# Designing a minibinder for an Actinomycetota exonuclease domain-containing protein

Target sequence: MSLAIRHFAVIDLETGGLNGESDPIYQVAAVCGELHPNETRLANISTWSSMIRLRRPWDAISAQHIHGISRRDLLFAPSSLQVLNNLFDRIGAREIVAHNLAFDWKFLTTAAQMNDLQLPNGPHLCTLRLSRRLDPDRQRSHRLSDICKRYGIDIGRSHDALHDAVATSEILPLLLRDQRLTE

Starting binder: MISRADLEDLIKFVFKHVGLPDDDIPSMSDDELYAQLRENAPALYDAIISGDDDEDIYDAFVEAFA

Predicted structure:
């Protein structure tokens, strides 16, 4: 078994839809930390989130019933370029984590291309896929809230990207522990 | 200059802002759309017509509607 410290950037997005090629990102969050061998919590945690300014200030804001984000929240936010630069700097060389990472990564790939930015190169780890591998008979829900409930993690009622990134960061070490126990 | 698609979206926003339906926007000419913009947001109209950069257009929108 590895005794190396692992460095993670756990991310989450709030978006205007499900299409990573055409729907906007409204908010990003990152929870960065490190996992020491055999621990069940990340250490040296830093958190960050930012709204992303609309491309055009008159663009329609979609999926508000999910995220609750208003035009006023976005009008005064930093540009996509500024937010992505900060996010990618924070990710650095860390392992990149999200609950359903392929979803988030499609949005980030599109946004990076639009801003002529290079994506971070760290390894990918999807907590949704990891949770599903621990349930080969597909007996359980793998929604973030249901995983948190099974581990006794109180996630509150927020649907904000930072709250969800924090929740993902809390289940990550537990999922990894349980993966080791089945190997 | 903004694209026709951007102009339609802007006028859709303007009509929603003033409480008008947007059903006829696809059939309106560019001149008719710009007339509506000039009526409701003259500084933003001026910025767009003058070919100001995207930041100046963004700021003009904020001044008119935020």
């Amino acid at each position: 078994m590895s005794l190396a410290i692992r460095h993670f950037a756990v991310i989450d997005l709030e978006t205007g839809g499900l299409n990573g090629e055409s729907d906007p990102i409204y908010q990003v969050a990152a929870v960065c930390g490190e996992l020491h061998p055999n621990e069940t919590r990340l250490a040296n945690i830093s958190t960050w989130s930012s709204m992303i300014r609309l491309r055009r200030p008159w663009d329609a804001i979609s999926a508000q019933h999910i995220h609750g984000i208003s035009r006023r929240d976005l009008l005064f936010a930093p540009s996509s370029l500024q937010v992505l630069n900060n996010l990618f700097d924070r990710i650095g060389a860390r392992e990149i984590v999200a609950h359903n990472l392929a979803f988030d990564w499609k949005f980030l790939t599109t946004a990076a291309q639009m801003n002529d930015l290079q994506l971070p190169n760290g390894p990918h780890l999807c907590t949704l896929r990891l949770s599903r591998r621990l349930d080969p008979d597909r007996q359980r829900s793998h929604r973030l809230s249901d995983i948190c409930k099974r581990y006794g993690i109180d996630i509150g009622r927020s649907h904000d990207a930072l709250h969800d990134a924090v929740a993902t960061s809390e289940i990550l070490p537990l999922l990894l522990r349980d993966q080791r126990l089945t190997e | 200059m903004i694209s026709r698609a951007d102009l339609e979206d802007l006028i859709k926003f303007v009509f929603k802002h003033v409480g008008l339906p947007d059903d006829d926007i696809p059939s309106m000419s560019d001149d008719e759309l710009y007339a509506q913009l000039r009526e409701n947001a003259p500084a933003l109209y001026d910025a767009i017509i003058s070919g100001d950069d995207d930041e100046d257009i963004y700021d003009a929108f904020v001044e008119a509607f935020a």

The structures and binding outcomes here are all computed, with no affinity measurements behind them.

## 1. Position 9

The first variant changes D to L at position 9, and by the model it is less likely to bind than the starting design. D9, in the binder's first helix, only grazes target W58, and leucine merely brushes W58 and D59. Meanwhile, binder F61 loses contact with target L75, and binder D6 sits near the like-charged target D59. The added hydrophobic surface seems to find little to bury, and the starting design remains the reference.

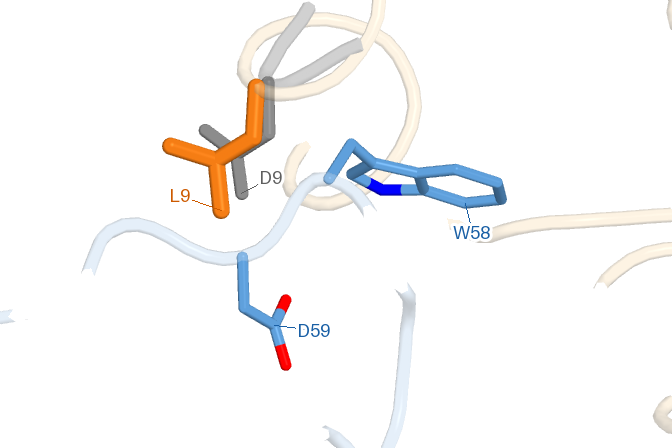
D to L at position 9 beside target W58 and D59, with the old side chain in gray, the new one in orange and target residues in blue. In every panel, a dashed line is a polar contact in that particular model; the text counts only contacts that most of the models share.

## 2. Positions 6 and 25

Substituting D to E at position 6 and I to V at position 25 raises the predicted likelihood of binding. In helix 1, D6 forms salt bridges with target R55 and R56 and a backbone hydrogen bond to W58. The longer glutamate keeps these and also lies against R56. Residue 25, in a loop, has no lasting contact with the target in either form. The pair becomes the reference, though neither substitution can be credited individually.

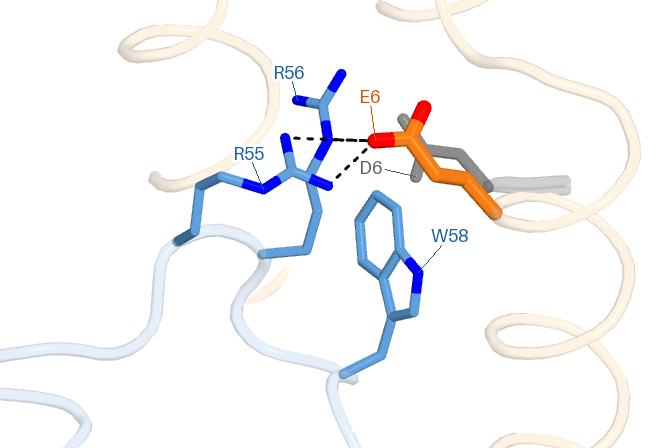
D to E at position 6, with target R55, R56 and W58.

## 3. Position 6

With E to Q at position 6, the model finds binding far less likely. Glutamine retains the backbone hydrogen bond to target W58 but gives up the salt bridges to R55 and R56 and the packing against R56. Since the side chains are nearly the same size, the missing negative charge is the probable cause. E6 stays.

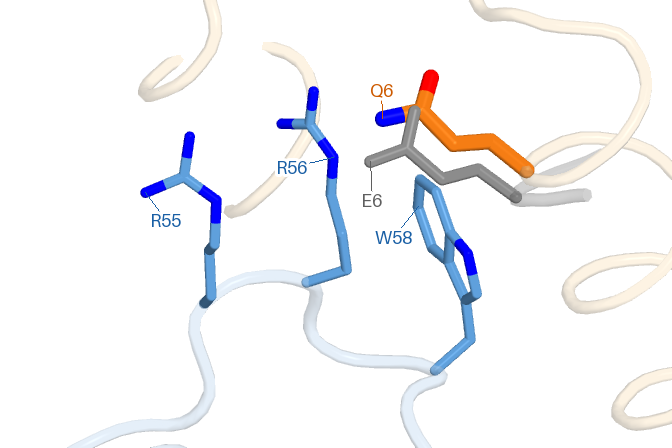
E to Q at position 6, with target R55, R56 and W58.

## 4. Position 13

Changing F to K at position 13 makes the variant much less likely to bind, by the model. In the reference, this helix 1 ring rests against target W58 and R71. Lysine removes the aromatic face and would bring a positive charge near an arginine. That explanation is an inference, since the variant cannot be placed reliably on the target. F13 is kept.

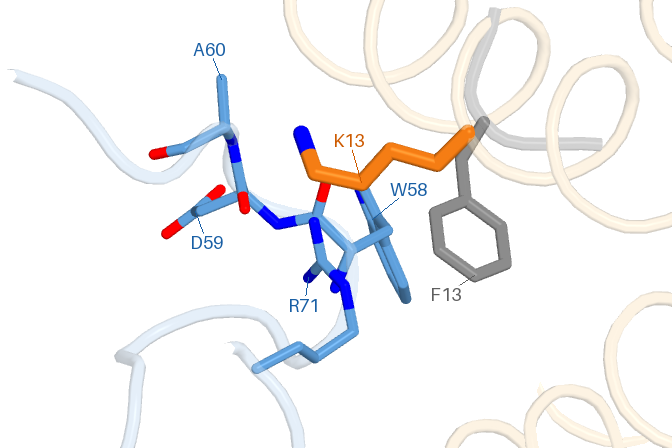
F to K at position 13, overlaid on the reference pose with target W58, D59, A60 and R71.

## 5. Position 61

The substitution F to L at position 61 sharply lowers the modelled chance of binding. From helix 4, F61 covers target P57 and W58, both good partners for an aromatic ring. With leucine, the binding arrangement becomes uncertain. Hydrophobicity alone appears insufficient here, perhaps because leucine lacks the ring's reach and flat surface. The reference is unchanged.

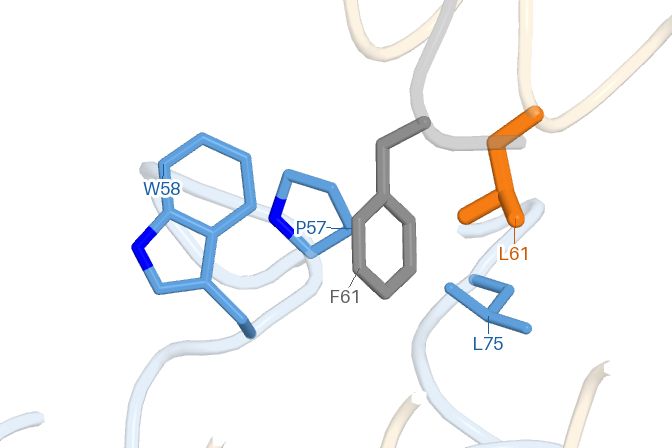
F to L at position 61, with target P57, W58 and L75.

## 6. Position 62

A variant with D in place of V at position 62 is predicted to be far less likely to bind. V62, in helix 4, nestles against target L75 and F76, whereas aspartate makes no sustained contact. Binder Y58 also loses its hydrogen bond to the L75 backbone. A short carboxylate is costly to strip of water and probably offers this greasy patch little in return, so it is discarded.

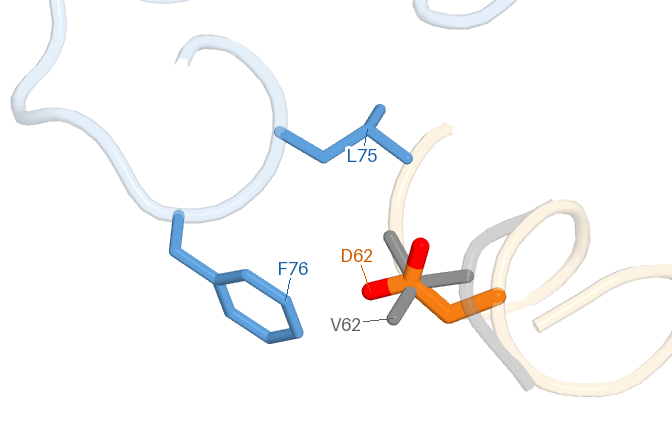
V to D at position 62, with target L75 and F76.

## 7. Position 10

For L to Y at position 10, the predicted likelihood of binding falls steeply. L10 sits in helix 1 against target W58, and the tyrosine variant has no dependable placement. A larger ring with a polar tip may not fit the space that leucine fills, although no specific clash can be established. The reference keeps L10.

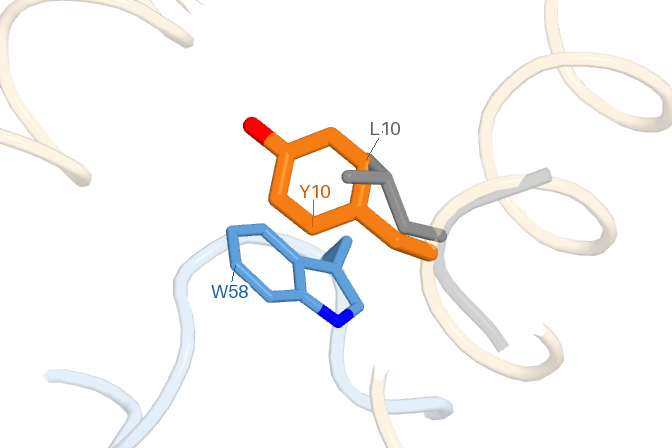
L to Y at position 10, overlaid on the reference pose with target W58.

## 8. Positions 10 and 57

Combining L to M at position 10 with I to L at position 57 leaves the binder far less likely to bind, by the model. The original residues meet target W58 from helices 1 and 4, respectively. Both replacements are conservative, yet the model cannot settle on a bound arrangement. This suggests that shape matters around the tryptophan, but either substitution or both could be responsible. Neither is retained.

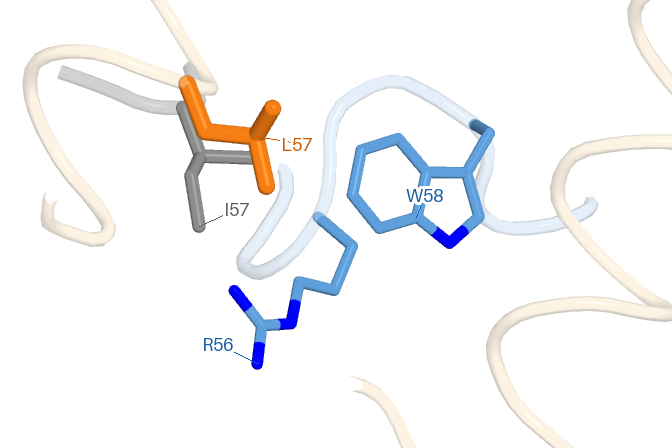
I to L at position 57, with target R56 and W58.

## 9. Position 13

Putting Q in place of F at position 13 makes predicted binding much less likely. Glutamine still touches target W58 and R71, and even adds a hydrogen bond to R71. However, binder E6 loses its packing against R56 and its backbone hydrogen bond to W58. As with lysine, a flexible polar side chain seems a poor stand-in for the ring, and F13 stays.

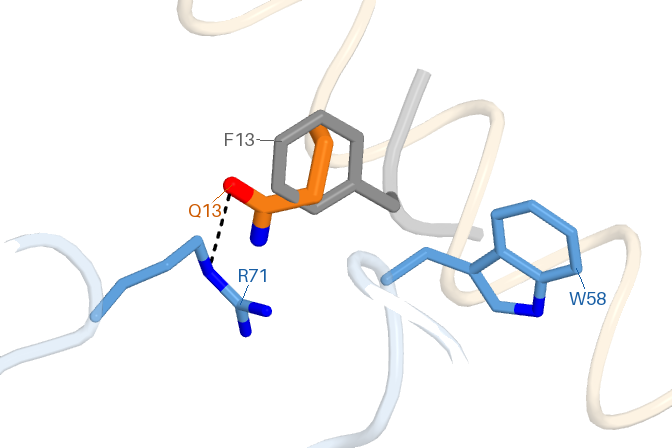
F to Q at position 13, with target W58 and R71.

## 10. Positions 58 and 61

The model rates Y to A at position 58, together with F to L at position 61, as far less likely to bind. Binder Y58 lies across target R53, P57 and L75 and hydrogen-bonds to the L75 backbone, while F61 covers P57 and W58. Without these helix 4 rings, no trustworthy arrangement emerges. Leucine at 61 already causes a large drop alone, so the cost of losing Y58 remains unknown. The variant is set aside.

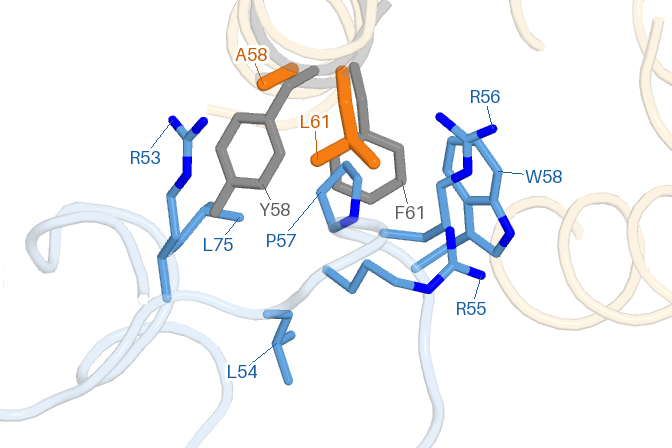
Y to A at position 58 and F to L at position 61, overlaid on the reference pose with target R53 through W58 and L75.

## 11. Positions 24 and 62

With D to S at position 24 and V to R at position 62, the variant is more likely to bind, by the model. Loop residue 24 has no persistent target contact before or after. R62 preserves valine's contact with target L75 and F76 and adds a hydrogen bond to the L75 backbone, despite lying near the positive R53. Binder Y58 moves its hydrogen bond from the backbone of L75 to that of L54, and F61 gains contact with target R71.

Unlike aspartate, arginine has a long hydrocarbon stem that can plausibly cover the patch while its tip donates a hydrogen bond. S24 may also contribute, and both substitutions enter the reference.

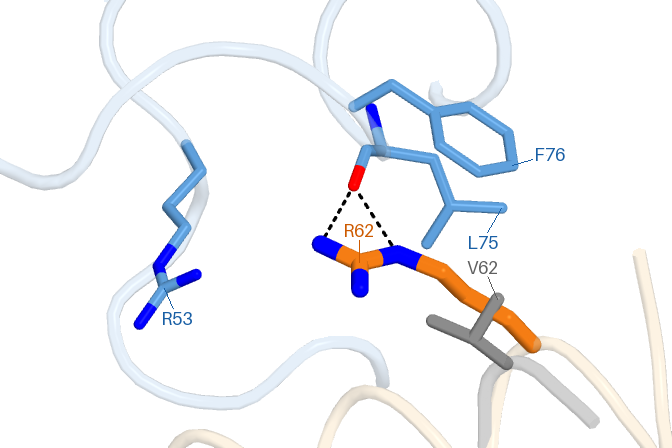
V to R at position 62, with target R53, L75 and F76.

## 12. Position 66

Changing A to L at position 66 leaves the modelled likelihood of binding about the same. The binder's terminal alanine only skims target L75 and F76. Leucine engages them more fully, and binder I57 gains contact with target P57. Extra packing at a potentially mobile chain end may be worth little, and the reference keeps A66.

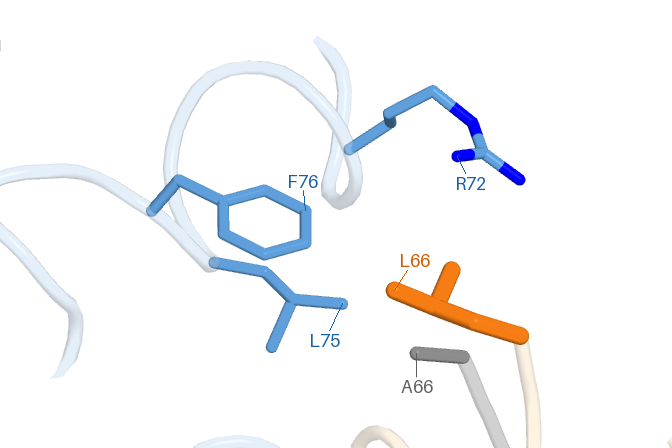
A to L at position 66, with target R72, L75 and F76.

## 13. Positions 6 and 62

Reverting E to D at position 6 and R to V at position 62 makes binding less likely in the model. D6 keeps the salt bridges and backbone hydrogen bond but no longer lies against target R56. V62 still touches L75 and F76, without arginine's hydrogen bond. Binder Y58 returns its hydrogen bond to the L75 backbone, and F61 loses target R71. The helix 4 contacts thus seem to follow residue 62, though this variant cannot apportion the drop. The reference stands.

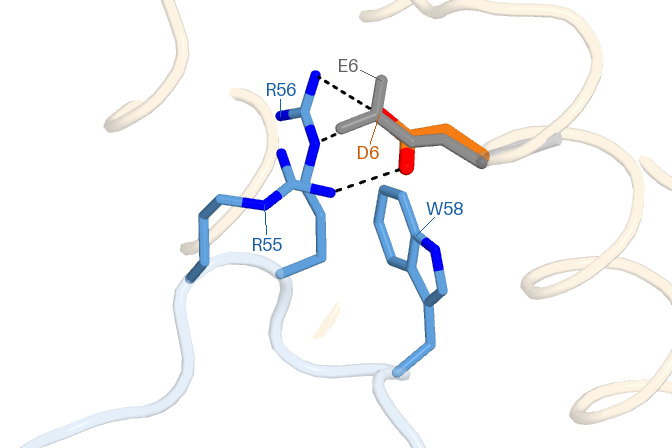
E to D at position 6, with target R55, R56 and W58.

## 14. Positions 2 and 13

A variant carrying I to Q at position 2 and F to Q at position 13 is much less likely to bind, according to the model. I2, near the binder's N terminus, leans on target W58, a contact glutamine does not maintain. Q13 again touches W58 and R71 and hydrogen-bonds to R71.

Binder M1 and E6 now lie against W58, and binder Y58 against R56. However, E6 loses its R55 salt bridge and W58 backbone hydrogen bond, and F61 loses R71. Q13 alone was very costly earlier, so the role of Q2 is unresolved. Both are dropped.

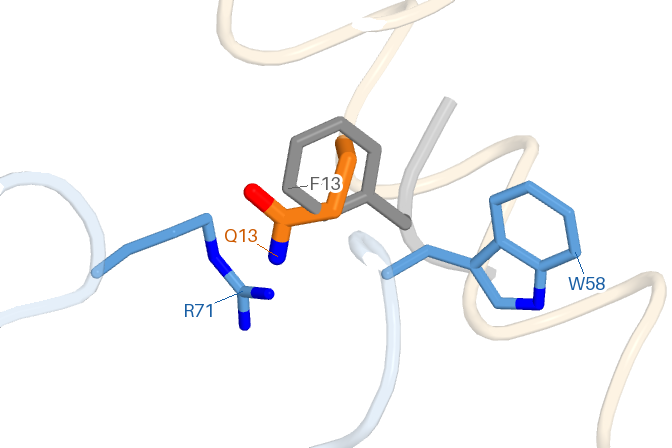
F to Q at position 13, with target W58 and R71.

## 15. Position 6

On its own, E to D at position 6 is about as likely to bind as the reference, by the model. Aspartate gives up the packing against target R56 and sits near the like-charged D59, but keeps the R55 and R56 salt bridges and the W58 backbone hydrogen bond. Charge therefore seems to matter more than length. This points to the loss of R62 as the main cost in variant 13, and cautions against crediting E6 for variant 2. The reference retains E6.

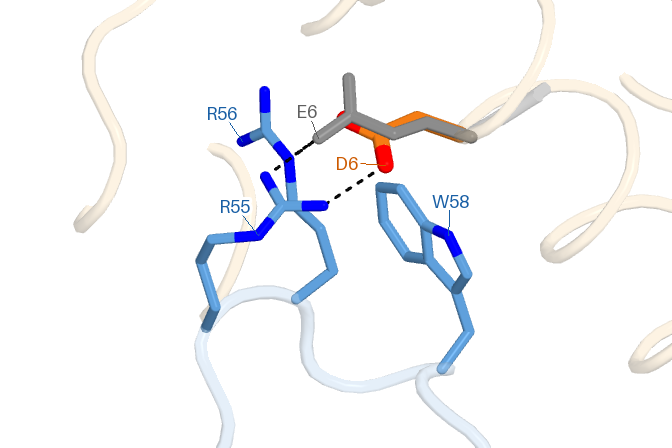
E to D at position 6, with target R55, R56 and W58.

## 16. Position 52

The substitution D to G at position 52 makes the binder more likely to bind, by the model. Neither residue holds a contact with the target, so the interface does not explain the gain. Glycine might ease the backbone geometry of this loop ahead of helix 4, but that is conjecture. This variant becomes the reference.

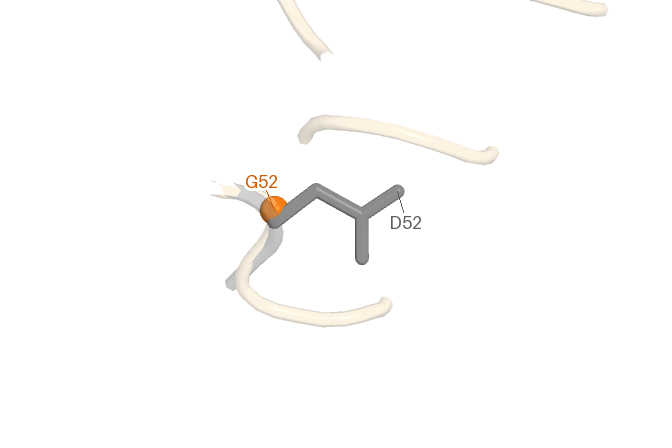
D to G at position 52, with no target residue near enough to be shown.

## The final design and what the target wants

The best design carries E6, S24, V25, G52 and R62. It is predicted to be far more likely to bind than the starting design, and its interface is modelled with confidence.

Final binder: MISRAELEDLIKFVFKHVGLPDDSVPSMSDDELYAQLRENAPALYDAIISGGDDEDIYDAFREAFA

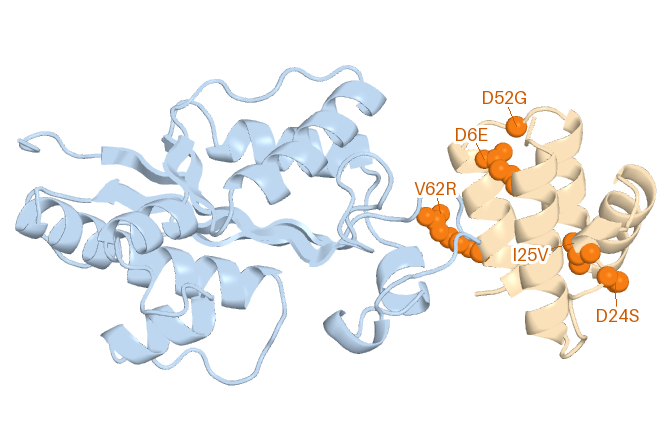
The final complex, with the target in pale blue, the binder in pale orange and side chains that differ from the start as orange spheres.

The predictions favor a closely fitted hydrophobic surround for target W58, supplied by binder I2, L10, F13, I57 and F61. Phenylalanine is preferred at 13 and 61, where the rings also reach target R71 and, from 61, P57 and L75.

Beside this cluster, the model favors an acid at position 6, either E or D, for target R55 and R56. Binder D54 and E55 add salt bridges to R56 and R53, respectively, and binder Y58 lies against R53 and P57 while hydrogen-bonding to the L54 backbone, though none of these is tested alone. Position 62 appears to need a side chain that covers target L75 and F76, with arginine also able to bond to the L75 backbone.

The predictions argue against neutralizing position 6, putting K or Q at 13, shrinking F61 to leucine, placing aspartate at 62, or reshaping the packing around W58 with Y10 or the M10 and L57 pair. Adding leucine at the fringe, at 9 or 66, brings no predicted benefit.